# Nanobody design against ribosomal protein uS15c

Target, small ribosomal subunit protein uS15c from Mamiellales: MTRPNLDDESIQMFKTGPNDTGSSSLQIALLTKRIESLTEHLLVNKKDYACQRGLRILLGQRSRLMKYLMKKDRAEYERVMDGLNLRIKSA

Starting nanobody, numbered sequentially rather than by an antibody scheme: QVQLVESGGGLVQAGGSLRLSCAASGFTYTILLMAWYRQAPGKEREWVAAIVFSGGKTKYADSVKGRFTISRDNAKNTVYLQMNSLKPEDTAVYYCYVMGEDQYWGQGTQVTVSA

Predicted structure:
Amino acid sequence: MTRPNLDDESIQMFKTGPNDTGSSSLQIALLTKRIESLTEHLLVNKKDYACQRGLRILLGQRSRLMKYLMKKDRAEYERVMDGLNLRIKSA
Amino acid sequence: QVQLVESGGGLVQAGGSLRLSCAASGFTYTILLMAWYRQAPGKEREWVAAIVFSGGKTKYADSVKGRFTISRDNAKNTVYLQMNSLKPEDTAVYYCYVMGEDQYWGQGTQVTVSA
């Protein structure tokens, strides 16, 4: 987890201006990068329970920001979900 | 209800190929990654390959690098494991694994590689 594009230009693409929406989008992207790092670690360290707890905390933080963004600016929410590949196809 | 449906296992000669698939359904939250693990008789279950859903990054255990390829079909919410140049030591039950808010395992599909 040393060189994702999200740390450079792809992180910049989630800025939207001086309002809170840009801050929420950027924080969702940063949390997503951190979540990825923990999930990769847990692939081979499944009994690292401290890491599992940390992952759940980060997921909660991101979920709250995503809910806030969806209510405040639906179009930006959609852009962030698509840009970070976070959409799932539910049944 | 969350379901993981594995398919594609079977018997194959050394040097042959198989393609495993795992279809995930019933998830109401973001999947973080999907992976394949395998367990040979008398051994611990070991990680084989993973695909991270955000960004699409793939990772492989050293023992399968260059021979196995994991891929994802977003339209079907399905992950595949293409296994080429199979060796008898690849014989195992292969399990699909999903990490999201919780962890989910498939029931496994047997892969047997004969000499």
């Amino acid at each position: 987890m040393t060189r994702p594009n999200l740390d450079d230009e792809s992180i910049q693409m989630f800025k939207t201006g001086p309002n809170d929406t840009g801050s929420s989008s950027l924080q969702i992207a940063l949390l997503t990068k951190r979540i990825e790092s923990l999930t990769e670690h847990l692939l081979v360290n499944k009994k690292d329970y401290a890491c599992q707890r940390g992952l759940r905390i980060l997921l909660g933080q991101r979920s709250r920001l995503m809910k806030y963004l969806m209510k405040k600016d639906r179009a930006e929410y959609e852009r962030v979900m698509d840009g970070l590949n976070l959409r799932i196809k539910s049944a | 209800q969350v379901q993981l449906v594995e398919s594609g296992g079977g018997l194959v000669q050394a040097g042959g190929s198989l393609r495993l698939s795992c279809a995930a359904s019933g998830f109401t939250y973001t999947i973080l990654l999907m992976a394949w693990y395998r367990q040979a008789p008398g051994k611990e279950r070991e990680w084989v390959a993973a695909i991270v859903f955000s960004g699409g990054k793939t990772k492989y255990a050293d023992s399968v690098k260059g021979r196995f390829t994991i891929s994802r079909d977003n339209a079907k919410n399905t992950v595949y494991l293409q296994m080429n140049s199979l060796k008898p030591e690849d014989t195992a039950v292969y399990y699909c694994y999903v990490m999201g808010e919780d962890q989910y395992w498939g029931q496994g599909t047997q892969v047997t590689v004969s000499a």

All structures and binding effects here were computed, and none was measured experimentally.

1. L32R replaced a CDR1 leucine that lay against the target's Ile35, Thr39, Leu55 and Leu59. With this mutation, predicted binding weakened, and no reliable pose emerged. That helical patch is largely hydrophobic, so it was probably a costly place to bury a long, charged side chain.

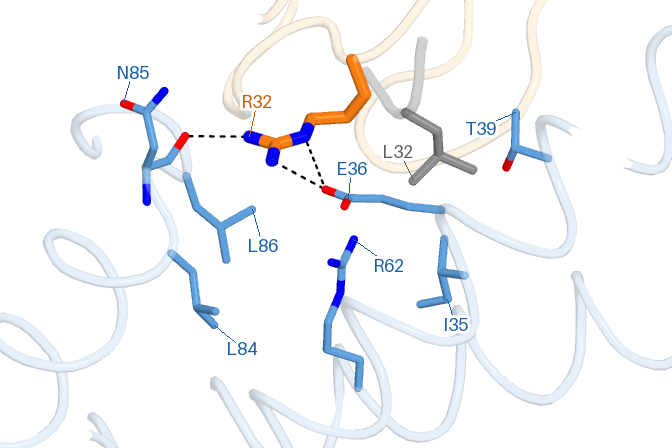
L32R near target Ile35, Thr39 and Arg62, with the old side chain gray, the new one orange and target residues blue. Throughout, dashed lines are the polar contacts of just the one model drawn; the text follows the consensus of the predictions, so the two can differ.

2. G55K, M99F and Q103E came together. In the binder, Gly55 grazed target Glu36 and Asn85, Met99 rested on target Thr39, and Gln103 hydrogen-bonded to target Lys46. The combination was predicted to be detrimental. Its placement was too uncertain to read contacts from, and no single mutation could be blamed.

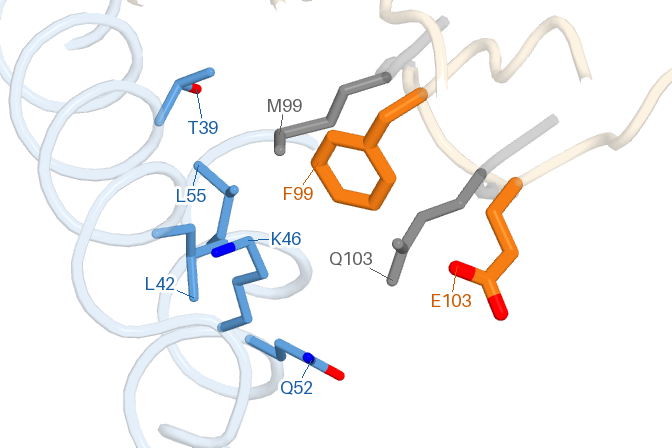
M99F and Q103E with target Thr39, Leu42, Lys46, Gln52 and Leu55.

3. I31V, L33D, F53Y and G55R altered CDR1 and CDR2. On the target, the binder's Ile31 had contacted Ile88, its Leu33 had covered Thr39 and Leu43, its Phe53 backbone had hydrogen-bonded to Asn85, and its Gly55 had skimmed Glu36 and Asn85. Predicted affinity was lower than for the running best, with no trustworthy pose. A carboxylate facing target Leu43 was a plausible culprit, though it was not tested alone.

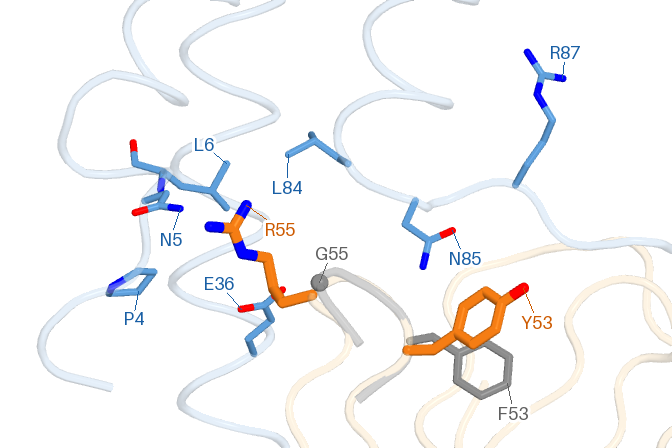
G55R and F53Y, superposed on the earlier pose, near target Glu36, Leu84, Asn85 and Arg87.

4. T30E, G55K, G100S and Q103D were combined. The binder's Thr30 had hydrogen-bonded to the backbone of target Leu86, and its Gln103 to target Lys46; the two glycines made only glancing contacts. With these mutations, modelled binding improved, and the variant became the running best. The pose shifted, and the new Glu30 and Asp103 formed salt bridges with target Arg62 and Lys46, respectively. These may have outweighed the loss of the binder's Phe53 backbone bond and the like charge that its Lys55 brought near target Lys33. The new Ser100 made little contact.

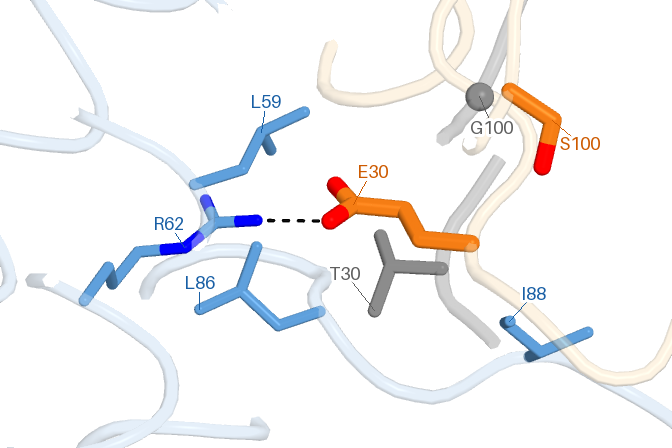
T30E and G100S with target Leu59, Arg62, Leu86 and Ile88.

5. M99F, S100D and D103Q all fell in CDR3, where Met99 lay on target Thr39, Ser100 brushed target Arg56 and Leu59, and Asp103 paired with target Lys46. The predicted effect was strongly detrimental, and the complex could not be modelled with confidence. Removing a salt bridge or putting an acid near target Leu59 could have contributed.

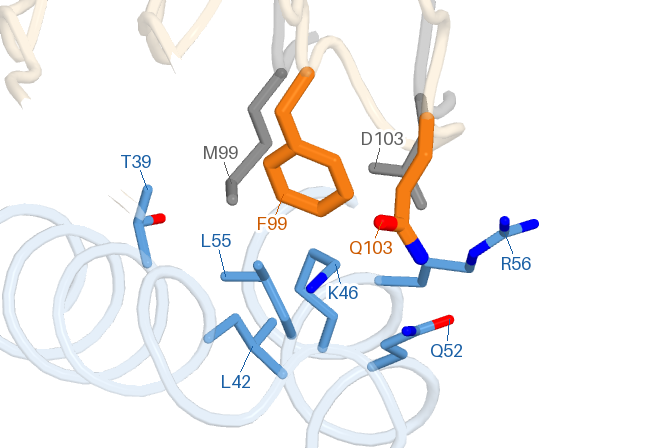
M99F and D103Q with target Thr39, Leu42, Lys46, Gln52 and Arg56.

6. L33I changed the branching of a CDR1 side chain that sat on target Leu43. Computed affinity fell below that of the running best. The isoleucine reached both Thr39 and Leu43 on the target, but the binder's Ser54 lost its hydrogen bond to target Glu36. The local gain may not have paid for that loss.

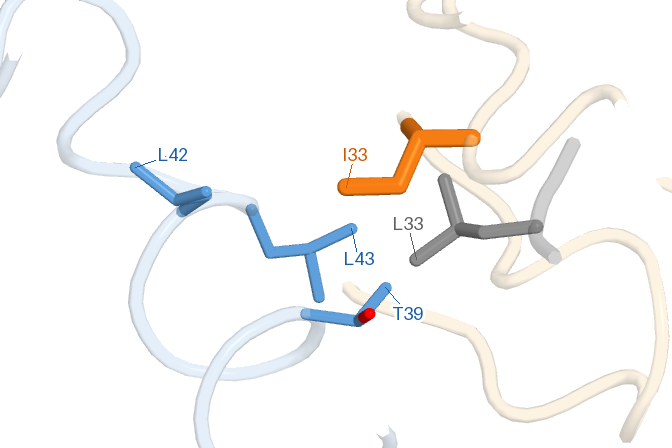
L33I with target Thr39, Leu42 and Leu43.

7. I31T, A50L, S54N and S100P spanned all three CDRs. The binder's Ala50 packed against target Leu43, its Ser54 hydrogen-bonded to target Glu36 and, through the backbone, Asn85, and its Ile31 and Ser100 were marginal contacts. With these mutations, predicted binding weakened sharply and no dependable pose was found. Crowding by the leucine, lost hydrogen bonding and a proline-constrained loop were all possible causes.

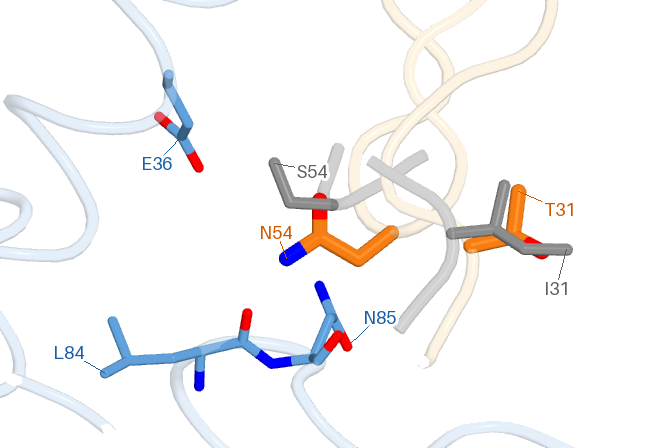
S54N and I31T, superposed on the earlier pose, with target Glu36, Leu84 and Asn85.

8. T28D, I31Y and D103N replaced two CDR1 residues that only grazed target Ile88, along with the aspartate paired with target Lys46. The computed verdict was unfavorable, and the pose was uncertain. Asparagine keeps roughly the shape of aspartate without its charge, which may have mattered, but the CDR1 mutations could equally have been responsible.

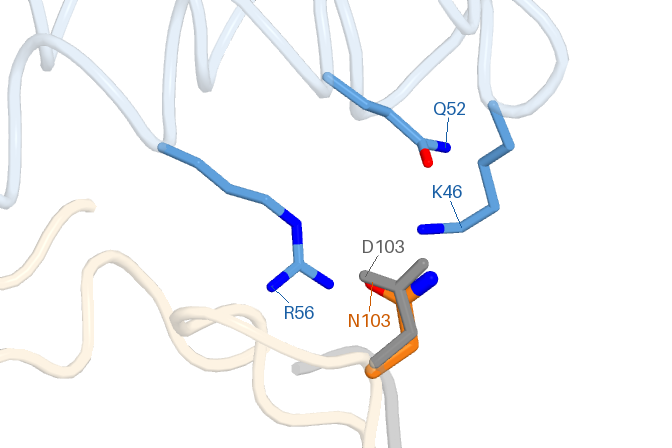
D103N with target Lys46, Gln52 and Arg56.

9. E30T, L32A, S100G and D103Q replaced both acids that paired with target Arg62 and Lys46, the leucine on target Leu55 and Leu59, and the serine skimming target Arg56 and Leu59. Predicted affinity was similar to that of the running best, which was retained. Both salt bridges were gone, and the binder's Ala32 kept only target Leu55. However, the pose shifted, letting the binder's Tyr29 lie against target Ser63 and Met66 and make a backbone hydrogen bond to Arg62. That probably compensated, suggesting that neither salt bridge was indispensable.

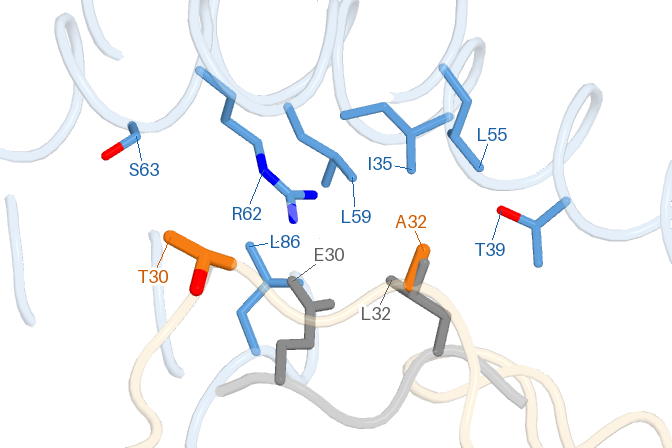
L32A and E30T with target Ile35, Leu55, Leu59, Arg62 and Ser63.

10. Y29F, E30L, I31R and Y97S came next. The binder's Tyr29 and Ile31 lightly touched target Ile88, its Glu30 paired with target Arg62, and its Tyr97 both packed against and hydrogen-bonded to target Lys46. With this set, modelled binding became much weaker, leaving no credible pose. Stripping partners from two basic target residues while adding a positive charge was a likely cause.

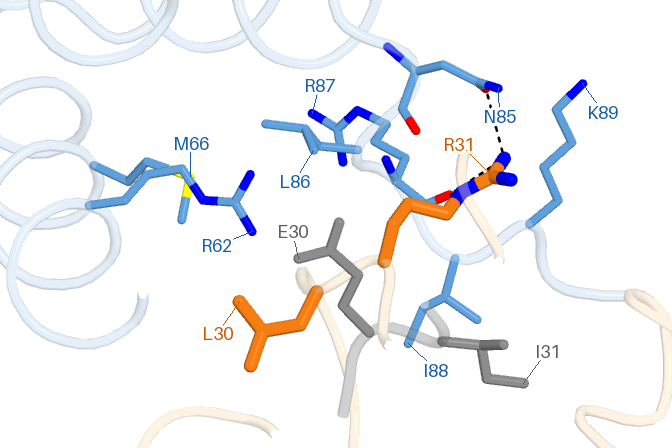
E30L and I31R with target Arg62, Met66, Leu86, Arg87 and Ile88.

11. A50M lengthened the small CDR2 side chain that met target Leu43. It was predicted to be highly detrimental, and the binder could not be placed reliably. Methionine is flexible and suits a leucine neighbor chemically, so lack of room seemed the likelier problem.

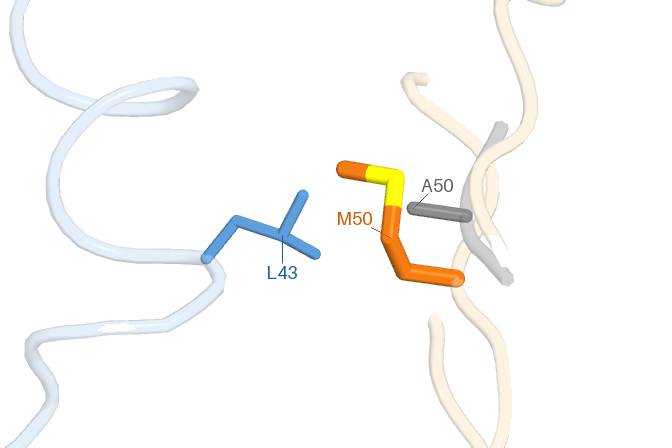
A50M beside target Leu43.

12. E30K reversed the charge of the binder residue paired with target Arg62. Expected affinity was far lower than for the running best, with no well-defined pose. Since a neutral threonine had been tolerated here in variant 9, albeit with other mutations, repulsion from the arginine probably added to the loss of the salt bridge.

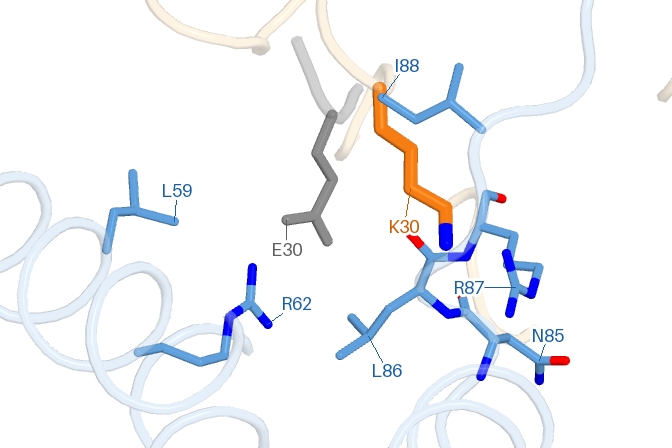
E30K, superposed on the earlier pose, near target Leu59, Arg62 and Arg87.

13. A50I put a branched side chain in place of the alanine against target Leu43. With this mutation, predicted binding dropped steeply, and no convincing pose remained. Leucine, in combination, and methionine and isoleucine, each alone, had now all fared badly here, pointing to a tight size limit.

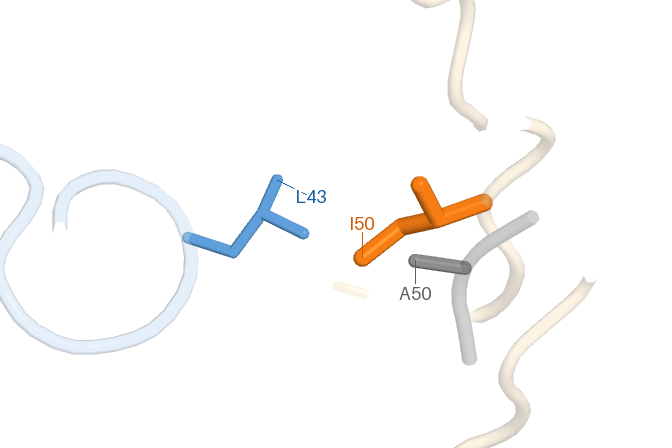
A50I beside target Leu43.

14. M99F, on its own, replaced the CDR3 methionine resting on target Thr39. The prediction was strongly beneficial, and this became the running best. The ring packed against target Leu42, Gln52, Leu55 and Arg56, apparently filling a surface that methionine had left unused. The binder's Tyr29 gained target Leu59, and its Val52 and Lys57 gained target Leu43, although its Ser54 bond to target Glu36 was lost. Variant 5 had carried M99F on the same background, so its setback evidently involved S100D, D103Q or both.

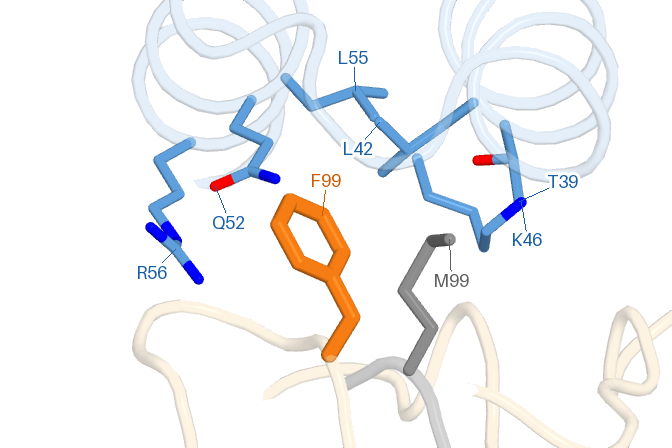
M99F with target Thr39, Leu42, Gln52, Leu55 and Arg56.

15. L33I, F53M and D103E were made together. The binder's Leu33 sat on target Leu43, its Phe53 had no stable contact, and its Asp103 now paired with target Arg56. Predicted affinity was higher, making this the running best. The new Ile33 spanned target Thr39, Leu42 and Leu43, Glu103 packed against and hydrogen-bonded to target Gln52, and Met53 found no steady partner. Several CDR3 contacts with target Arg56 disappeared. L33I had been unfavorable in variant 6, when it cost a hydrogen bond that was by now already gone; either its effect depended on context or the other mutations supplied the gain.

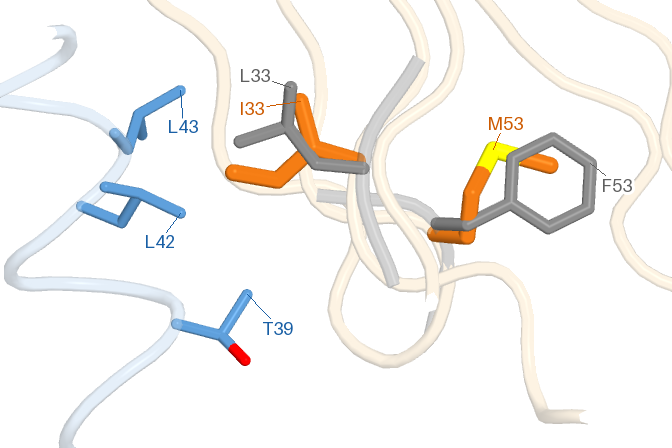
L33I and F53M with target Thr39, Leu42 and Leu43.

16. E30T, K55G, F99M and E103Q restored four starting residues. On the target, the binder's Glu30 had engaged Arg62, its Lys55 had grazed Glu36, its Phe99 had covered Leu42, Gln52 and Leu55, and its Glu103 had bonded to Gln52. With these reversions, computed binding weakened greatly and the pose became unreliable. Variant 14 made the missing phenylalanine the leading suspect, though the others may have contributed.

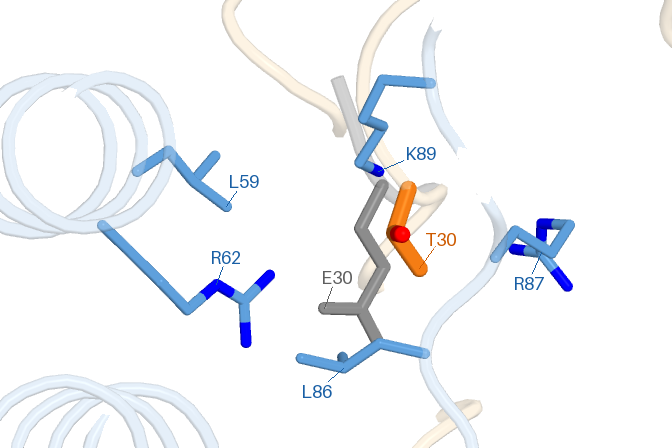
E30T, superposed on the earlier pose, with target Leu59, Arg62 and Leu86.

17. T28N, F99Y and E101P changed a threonine barely reaching target Lys89, the ring on target Leu42, Gln52 and Leu55, and a glutamate whose backbone hydrogen-bonded to target Arg56. The predicted effect was severely detrimental, and the running best stood. The new Tyr99 kept the ring's contacts, Asn28 brushed target Ile88, and Pro101 lay against target Arg56 and Leu59 without the hydrogen bond. In CDR1, Tyr29 lost target Leu59 and Ser63, and Leu32 lost target Ile35. The proline or the added hydroxyl may have unsettled the fit, but their effects could not be separated.

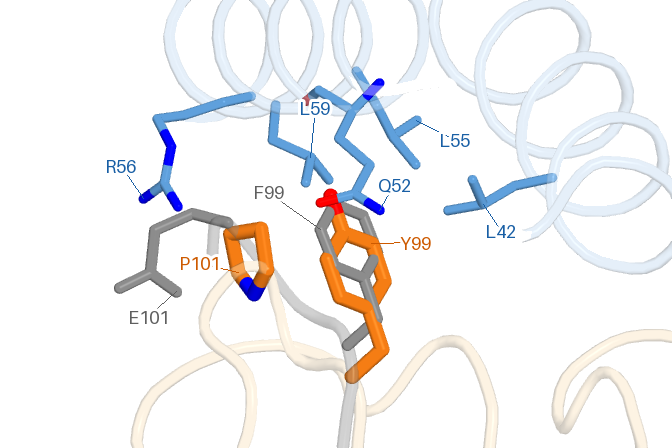
F99Y and E101P with target Leu42, Gln52, Leu55, Arg56 and Leu59.

The best design overall was variant 15, carrying T30E, L33I, F53M, G55K, M99F, G100S and Q103E relative to the start. It had a confidently modelled interface and far better predicted binding than the starting nanobody.

Final sequence: QVQLVESGGGLVQAGGSLRLSCAASGFTYEILIMAWYRQAPGKEREWVAAIVMSKGKTKYADSVKGRFTISRDNAKNTVYLQMNSLKPEDTAVYYCYVFSEDEYWGQGTQVTVSA

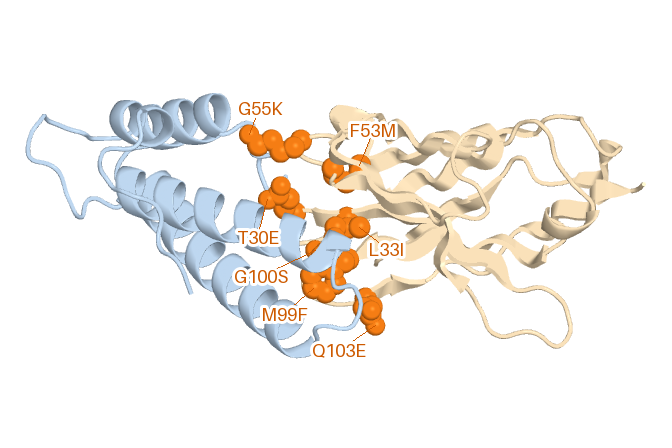
The final complex, with the target pale blue, the binder pale orange and side chains differing from the start as orange spheres.

The predictions favored hydrophobic coverage of the target's helical face. The clearest gain was phenylalanine at binder position 99, against target Leu42, Gln52 and Leu55. Around it, the binder's aliphatic Leu32 covered target Ile35 and Leu55, its Ile33 and Val52 met target Thr39 and Leu43, and its aromatic Tyr29 lay on target Leu59 and Ser63. The binder's Trp47 and Lys59 extended the packing to target Lys46 and Val44.

Among polar contacts, the models favored complementary partners: binder Glu30 for target Arg62, binder Lys57 for target Glu40, binder Glu103 for target Gln52, and the backbone of binder Glu101 for target Arg56. They argued most directly against positive charge at binder positions 30 and 32 and against enlarging its Ala50. An acid at binder position 33 and prolines at 100 or 101 also looked unfavorable, although those were tried only alongside other mutations.